A lone tryptophan, lying on a strand with methionines nearby, marks this site on a proteinase inhibitor I42 chagasin domain-containing protein from the Bacteroidota/Chlorobiota group. The binder is an antibody Fv. Every structure and binding effect here is inferred by computation, and none has been measured.

Target sequence: MENIFTISIDDIKSLMNSDKKEFVVYKNQYKKLKISSTLSPKTTGVMIWKKSQYELMLNCSRQGGCGAKSLNLNFSLGDNFYLFDIKDFNIGSYKILYSVKDDEMIVFDLLVK

Starting antibody: VH: EVQLQESGPSLVKPSQTLSLTCSVTGDSVTSEAWSWIRKFPGNKLEYMGYINYKGGTYYHPSLKSRISITRDTSKNQHYLQLSSVTTEDTATYYCANLWKGYWGEGTLVTVSA VL: DIVLTQSPATLSVTPGDSVSLSCRASQSVDANLHWYQQKSHESPRLLIKYILFRRSGIPSRFSGSGSGTDFTLSINSVETEDFGMYFCQQGFDNPYTFGGGTKLEIK

Computed backbone of the complex, before any changes:
């Protein structure tokens, strides 16, 4: 059985606005990162940014451009989830963006240790 | 709500300088980068350049010898100057913040003898 | 300059049809691919930024996908208000560029 760190979008949606939406994963304890929801991956999208690149991206509008880059990580799909290899993440801070229909976007932090 | 309004002449003679003003309301001209984009007959869009929050500019290489983008922070306006125009400069000119998706209504400028 | 090639040039559809619009970049633009709509007599309207993030107020029938060099704008069940031009735009490298557009028209 693979050690899987699971982040449920439904659990994030239940958090209060004042709660921190941050998850901490240790590379030596987990092999896979699973992002799950009640929705099919065909109707949603996931984007991952290093936190520094996300902050650069937010600043692009006032600078006129910035070349900020999202991570282009490989993943596999299940019925209601995205599955990533933890080995593909370097130690550091990340922003994960989960997009659904109807302008719904869930943004949360992932700290990889 | 951010609003952008272009103003200036609709007819300019060849070899003259095209001068346009973009009036910004709902945001500061010094808080963002403000761009000029033009649409030629035939629906081709061309990014002309920007002035950023620090007053730094970028100009499309094909226009670099003829273009100037400036601003007046007290009037909350930015300006396009395009010298030595020809009939090939006939287009609808827009001011915009490209990253936030704010666009003016556009102004058609015809270059004709 | 990074060239964005949009296809098809024209889509003729009946309201209720679902369509896909293609944008292909001459080199990778990472996630810096954005989609605009421009209806007759209007300015461009930003629909989707960074491949997949719908701007506030954009209907959920619009969605984006793709990566690197190949990108798609999908419209599920076209409505009469959707007819017009659609442009992709890269913000990865100066000069920023637009695709040639796809005209969505009523059949």
């Amino acid at each position: 059985m693979e050690n899987i760190f699971t982040i449920s979008i439904d659990d994030i949606k239940s958090l209060m606005n004042s709660d921190k939406k941050e998850f901490v994963v240790y590379k030596n304890q987990y092999k896979k990162l699973k992002i799950s929801s009640t929705l099919s991956p065909k109707t949603t999208g996931v984007m991952i940014w290093k936190k520094s690149q996300y902050e650069l991206m937010l600043n692009c509008s006032r600078q006129g451009g910035c070349g900020a880059k999202s991570l282009n990580l490989n993943f596999s799909l299940g019925d209601n989830f995205y599955l990533f290899d933890i080995k593909d993440f370097n130690i550091g801070s990340y922003k994960i963006l989960y997009s659904v229909k109807d302008d719904e976007m869930i943004v949360f932090d992932l700290l990889v240790k | 709500e951010v609003q952008l309004q272009e103003s200036g002449p609709s007819l300019v003679k060849p070899s003259q300088t095209l001068s346009l003003t973009c009036s910004v309301t709902g945001d500061s001209v010094t808080s963002e980068a403000w761009s000029w984009i033009r649409k030629f007959p035939g629906n081709k869009l061309e990014y002309m350049g920007y002035i950023n929050y620090k007053g730094g500019t970028y100009y499309h290489p094909s226009l670099k010898s003829r273009i100037s983008i400036t601003r007046d922070t007290s009037k909350n306006q930015h300006y396009l100057q395009l010298s030595s125009v020809t009939t090939e400069d006939t287009a609808t000119y827009y001011c915009a913040n490209l990253w936030k998706g704010y666009w003016g209504e556009g102004t058609l400028v015809t270059v004709s003898a | 300059d990074i060239v964005l090639t949009q296809s098809p040039a024209t889509l003729s559809v009946t309201p209720g049809d679902s369509v896909s619009l293609s944008c292909r970049a001459s080199q990778s633009v990472d996630a810096n691919l954005h989609w605009y709509q421009q209806k007759s007599h209007e300015s461009p309207r930003l629909l989707i930024k960074y491949i997949l993030f719908r701007r506030s107020g954009i209907p959920s029938r619009f969605s984006g996908s793709g990566s690197g060099t190949d990108f798609t704008l999908s419209i599920n069940s076209v409505e009469t208000e959707d007819f017009g031009m659609y442009f992709c735009q890269q913000g990865f490298d100066n000069p920023y560029t637009f695709g040639g557009g796809t005209k969505l028209e009523i059949k």

Heavy- and light-chain residues carry the prefixes H: and L:, while target residues have none. Numbering runs sequentially along each chain. At the start, the heavy chain meets the end of a helix and the following loop, C60 to G65. The light chain covers the tryptophan, W49, along with M47, M57, L97 and M105, and reaches the loop at K69. Each mutant is made from, and compared with, the best design so far, called the template.

## Mutant 1

What happens with H:N52->T in CDR-H2 and L:L52->V in CDR-L2?

Prediction: The mutant comes out far behind, and the template stays. Threonine still touches Q63 but loses the asparagine's hydrogen bond to its backbone. Leucine rested against M47, whereas the shorter valine only grazes G45 and V46. Either loss could matter.

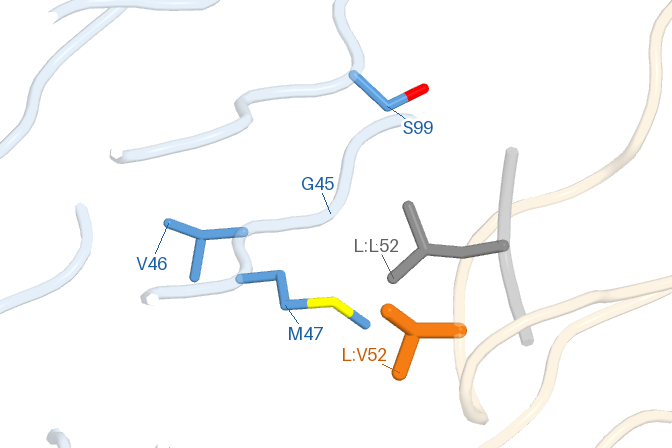
L:L52->V is shown with the old side chain gray, the new one orange, and target residues G45, V46, M47 and S99 blue. Here and below, any dashes link polar atoms that lie close in one sampled model; a bond that most other predictions lack is treated as absent in the text.

## Mutant 2

How does the light chain respond to L:D30->N in CDR-L1 and L:F53->W in CDR-L2?

Prediction: The modelled interaction gets stronger, and both edits enter the template. Asparagine keeps the contact with K69 and adds hydrogen bonds to the side chain and backbone of S70, perhaps because an amide can donate where aspartate only accepts. Tryptophan stays on L97 and M105 while trading M47 and S99 for M57. The credit cannot be divided between them.

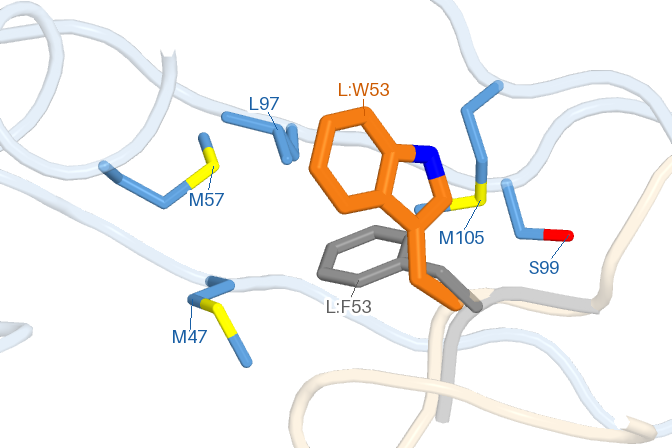
L:F53->W is shown among target residues M47, M57, L97, S99 and M105.

## Mutant 3

What follows from H:E32->D in CDR-H1 and H:W99->F in CDR-H3?

Prediction: This pair is expected to enhance affinity and is carried forward. Aspartate preserves the glutamate's hydrogen bonds to S61 and the R62 backbone, and also nestles against those residues. Phenylalanine gives up C60 but still covers S61, G64 and G65. Nearby, H:N97 gains a hydrogen bond to S61 as H:A33 loses its backbone bond there. Smaller side chains may fit the helix end more snugly.

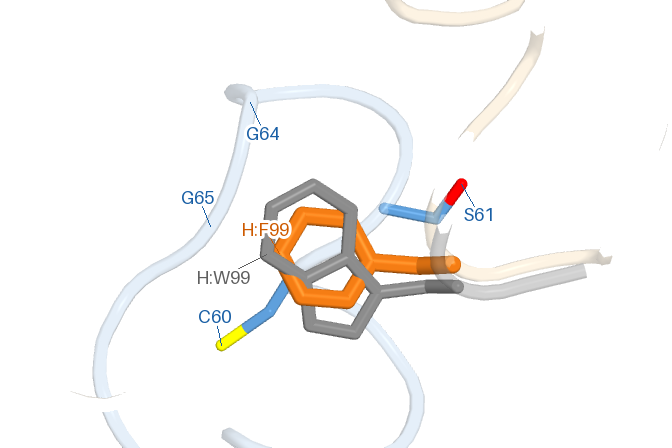
H:W99->F appears beside target residues C60, S61, G64 and G65.

## Mutant 4

Where does the reversal L:W53->F lead when joined by L:F92->G in CDR-L3?

Prediction: The score is about level, so the template stands. Phenylalanine at L:53 keeps L97 and M105 and exchanges M57 for M47. Glycine removes the ring that lay against K69, which suggests that this contact is dispensable.

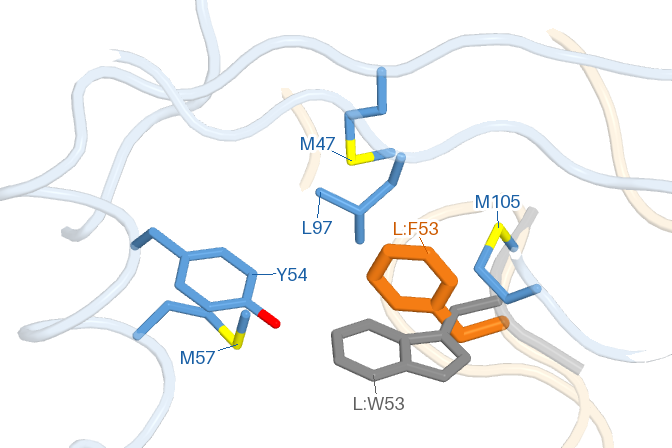
L:W53->F is drawn with target residues M47, Y54, M57, L97 and M105.

## Mutant 5

What should we expect of L:A31->L in CDR-L1 with L:R54->K in CDR-L2?

Prediction: This mutant is expected to be a much weaker binder and is dropped. Leucine reaches beyond the alanine's M47 contact to W49 and S70, but L:N32 loses its hydrogen bond to the A68 backbone, L:I51 leaves M47, and L:W53 leaves M57. Lysine, like arginine, only brushes D102 and D103. Bulk at L:31 may displace its neighbours, though that edit is not tested alone.

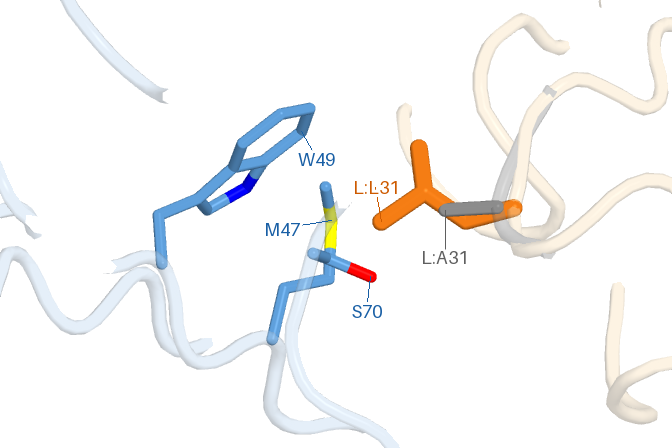
L:A31->L is shown near target residues M47, W49 and S70.

## Mutant 6

How do L:N30->G and L:L52->V fare together?

Prediction: The modelled interaction gets far weaker, and neither edit is kept. Glycine forfeits the K69 contact and the hydrogen bonds to S70. Valine holds M47 and picks up S99, but lets go of G45 and M105. Both side chains may now be too short for their partners.

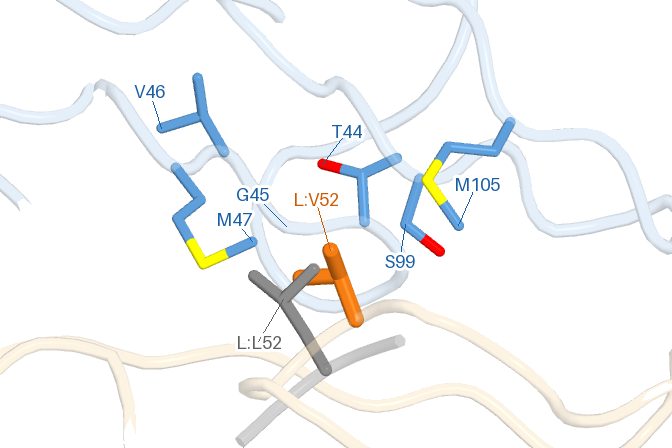
L:L52->V appears with target residues including G45, M47, S99 and M105.

## Mutant 7

What if H:D32->E and L:N30->D restore two starting residues?

Prediction: The result is inferior by the score, leaving the template unchanged. Glutamate retains the hydrogen bonds to S61 and R62 without the aspartate's close packing, and H:N97 loses its bond to S61. Aspartate at L:30 no longer bonds to S70 and only skims K69. At least one of the template's residues here probably matters.

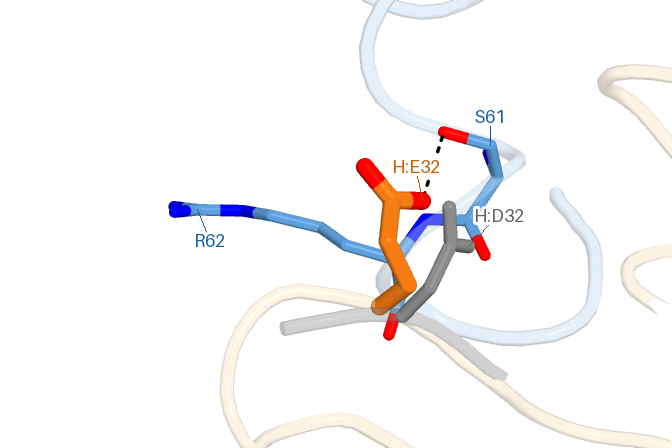
H:D32->E is drawn beside target residues S61 and R62.

## Mutant 8

What do L:G91->S and L:F92->W do in CDR-L3?

Prediction: Expected affinity hardly moves, and the template is retained. Serine just reaches C66, where glycine had no steady partner. Tryptophan lies against K69, as phenylalanine did, and extends to G67. Covering more of this loop seems to add little.

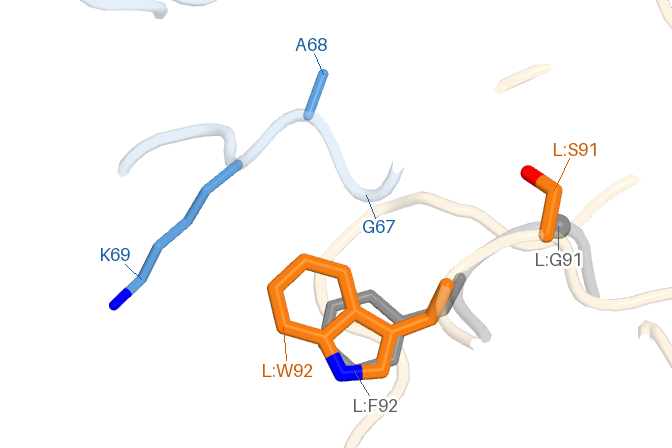
L:F92->W and L:G91->S are shown with target residues G67, A68 and K69.

## Mutant 9

How does the site take H:D32->L and L:L52->Q, one removing polarity and the other adding it?

Prediction: The pair is expected to reduce affinity sharply and is discarded. Leucine touches S61, but its side chain cannot make the aspartate's hydrogen bonds. Glutamine keeps G45 and bonds to the V46 backbone, yet abandons M47 and M105. Each edit plausibly mismatches its surroundings, which are polar at the helix end and greasy on the strands.

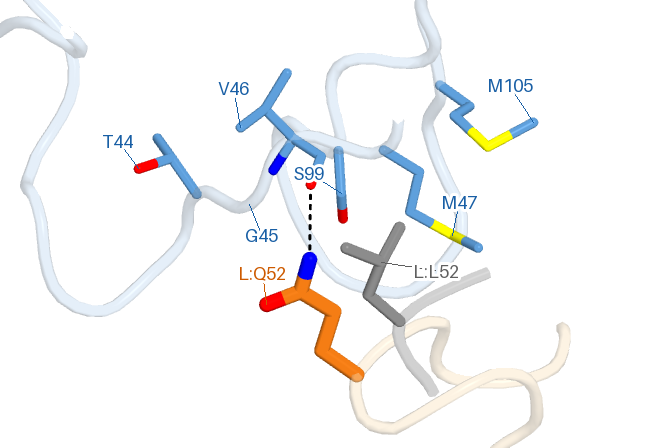
L:L52->Q is shown among target residues including G45, V46, M47 and M105.

## Mutant 10

What comes of L:N30->Y in CDR-L1 with L:Y50->L in CDR-L2?

Prediction: Mutant and template come out roughly even, so the template remains. Tyrosine at L:30 keeps K69 but loses the bonds to S70, while the backbone of L:A31 gains one to that serine, perhaps compensating. Leucine at L:50 holds M57 and releases W49. Neither replaced residue appears indispensable.

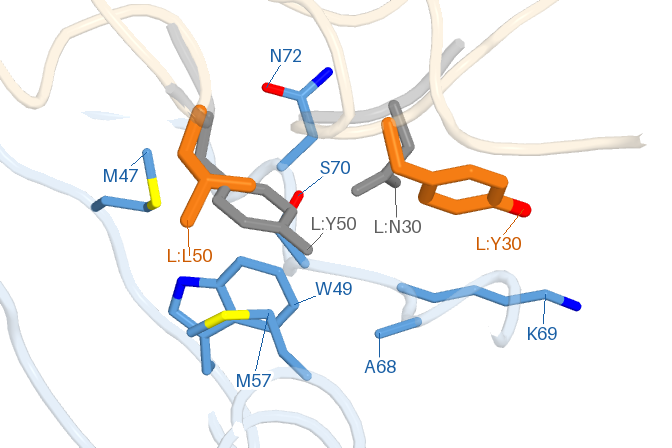
L:N30->Y and L:Y50->L appear with target residues including W49, M57, K69 and S70.

## Mutant 11

What is the effect of H:A33->Y in CDR-H1 together with L:R54->H?

Prediction: The mutant is far inferior by the score and is set aside. Tyrosine extends the alanine's R62 contact to Q63, but the antibody shifts on the target and H:D32 loses its hydrogen bonds to S61 and R62. Histidine gives up only a faint touch on D102 and D103. A likely reading is that the ring is too large for the space at H:33.

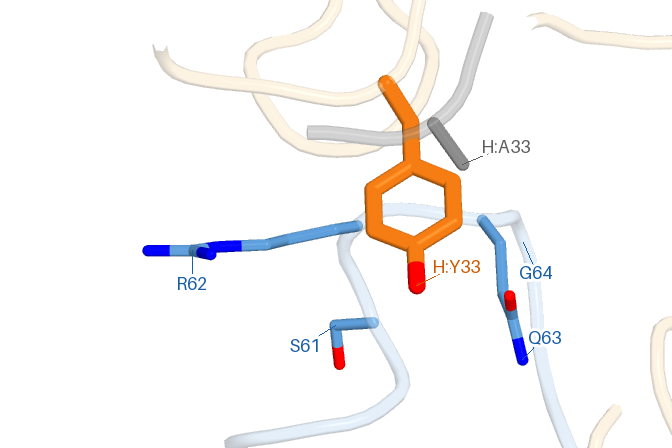
H:A33->Y is drawn with target residues S61, R62, Q63 and G64.

## Mutant 12

How does CDR-L1 behave with the adjacent charges of L:N30->D and L:A31->K?

Prediction: A much weaker binder is expected, and the template holds. Aspartate loses the hydrogen bonds to S70, leaving only glancing contacts. Lysine keeps M47, reaches S70 and bonds to N72, but L:N32 loses its bond to A68 and L:I51 leaves M47. Leucine at L:31 came with those same losses, so crowding is again plausible.

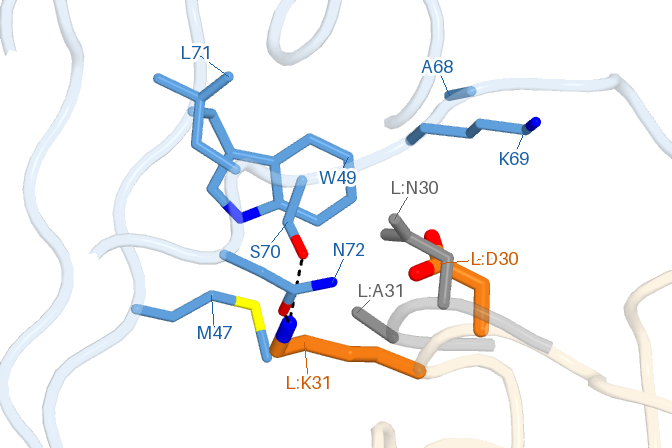
L:A31->K and L:N30->D are shown near target residues including M47, A68, K69, S70 and N72.

## Mutant 13

What happens when L:Y50->R and L:F92->R replace rings with arginines?

Prediction: The modelled interaction becomes much weaker, so neither is adopted. L:R50 lies along W49 and M57, as tyrosine did, and adds M47, while L:R92 loses K69. Hydrogen bonds from H:N97 to S61 and from L:N30 to the S70 backbone also disappear. Since uncharged replacements were tolerated at both positions, the cost may come from positive charge on a hydrophobic patch or near K69.

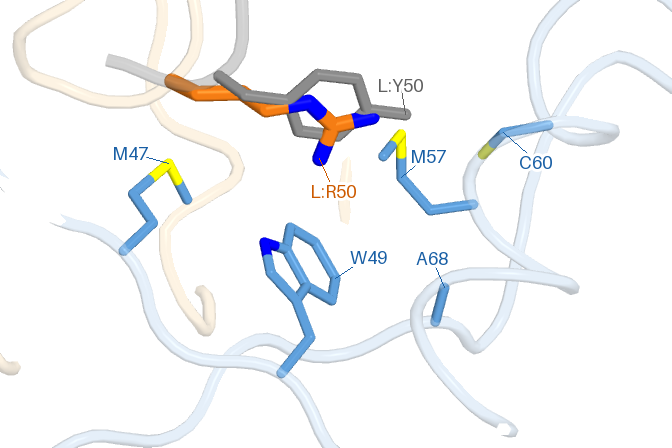
L:Y50->R appears among target residues M47, W49, M57, C60 and A68.

## Mutant 14

Where do the hydrophobic exchanges L:I51->L and L:L52->F leave CDR-L2?

Prediction: This mutant comes out behind and is not kept. Leucine at L:51 loses the isoleucine's contact with M47. Phenylalanine at L:52 retains G45, M47 and M105 and adds S99, while L:N32 loses its bond to A68. Shape may count here as well as hydrophobicity.

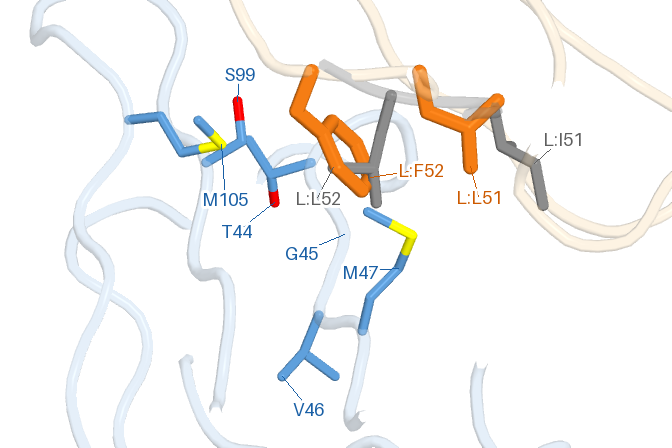
L:L52->F and L:I51->L are drawn with target residues including G45, M47, S99 and M105.

## Mutant 15

What results from L:I51->Y in CDR-L2 and L:N94->V in CDR-L3?

Prediction: The mutant is superior by the score and becomes the template. Tyrosine rests on M47, as isoleucine did, and neighbouring L:L52 spreads onto V46 and S99. L:94 has no steady target contact before or after. Meanwhile L:A31 leaves M47, L:N32 loses its A68 bond, and L:W53 leaves M57. CDR-L2 may sit better, but the contacts do not clearly explain the gain.

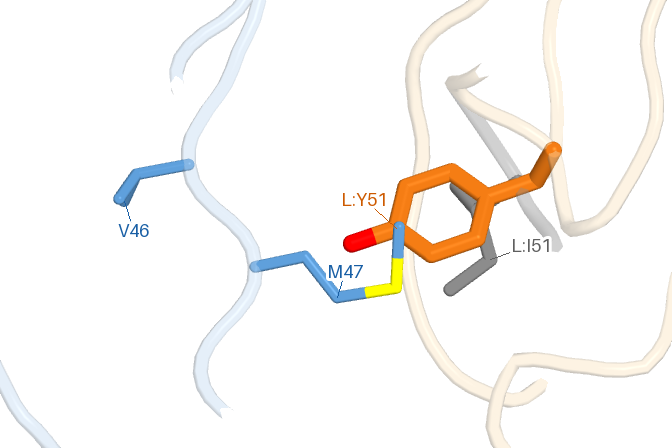
L:I51->Y is shown beside target residues V46 and M47.

## Mutant 16

How does this template respond to H:F99->M and L:W53->F?

Prediction: The edits are expected to reduce affinity and are left out. Methionine keeps S61 but uncovers G64 and G65. Phenylalanine holds L97 and M105 without the tryptophan's contact with Y54, and L:L52 slips off V46. Glycines expose backbone that suits a flat ring, and L:W53->F was tolerated earlier, so H:99 is the likelier cause, although the background differs.

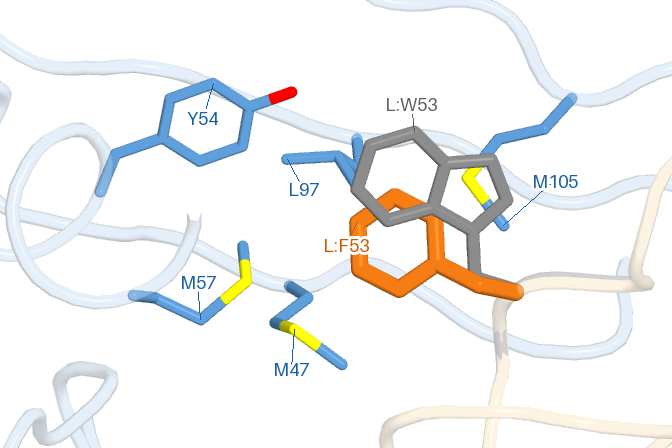
L:W53->F appears with target residues M47, Y54, M57, L97 and M105.

## What the target wants

The best design is mutant 15, predicted to be a far stronger binder than the start. It carries H:E32->D, H:W99->F, L:D30->N, L:I51->Y, L:F53->W and L:N94->V.

Final antibody: VH: EVQLQESGPSLVKPSQTLSLTCSVTGDSVTSDAWSWIRKFPGNKLEYMGYINYKGGTYYHPSLKSRISITRDTSKNQHYLQLSSVTTEDTATYYCANLFKGYWGEGTLVTVSA VL: DIVLTQSPATLSVTPGDSVSLSCRASQSVNANLHWYQQKSHESPRLLIKYYLWRRSGIPSRFSGSGSGTDFTLSINSVETEDFGMYFCQQGFDVPYTFGGGTKLEIK

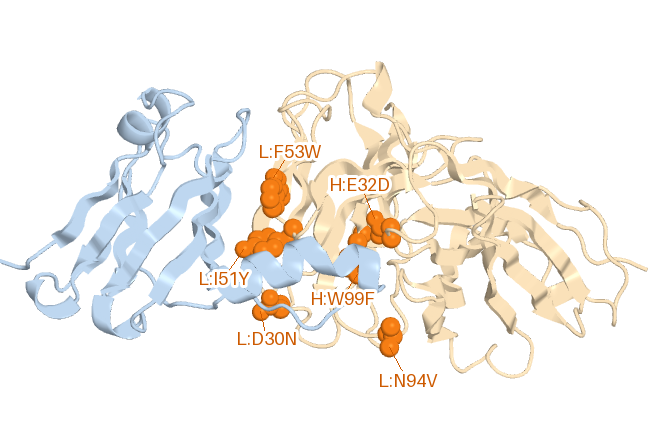
The whole final complex shows the target in pale blue and the binder in pale orange, with side chains that differ from the start as orange spheres.

Because the edits came in pairs, preferences at single positions are inferences. Around S61 to G65, the predictions favor short hydrogen-bonding side chains at H:D32, H:N52 and H:N97, a small residue at H:33, and a phenyl ring at H:99 over the glycines. H:Y53 and L:Y96 add hydrogen bonds to the target backbone.

Across the methionine-rich face, they favor uncharged, largely hydrophobic side chains: tyrosine or leucine at L:50, tyrosine at L:51, leucine at L:52 and an aromatic ring at L:53. Beside K69 and S70, asparagine suits L:30, with tyrosine tolerated, while L:92 accepts very different sizes.

The predictions weigh against bulk at H:33 or L:31, aspartate or glycine at L:30, a hydrophobic residue at H:32, arginines together at L:50 and L:92, and every tested replacement of L:L52.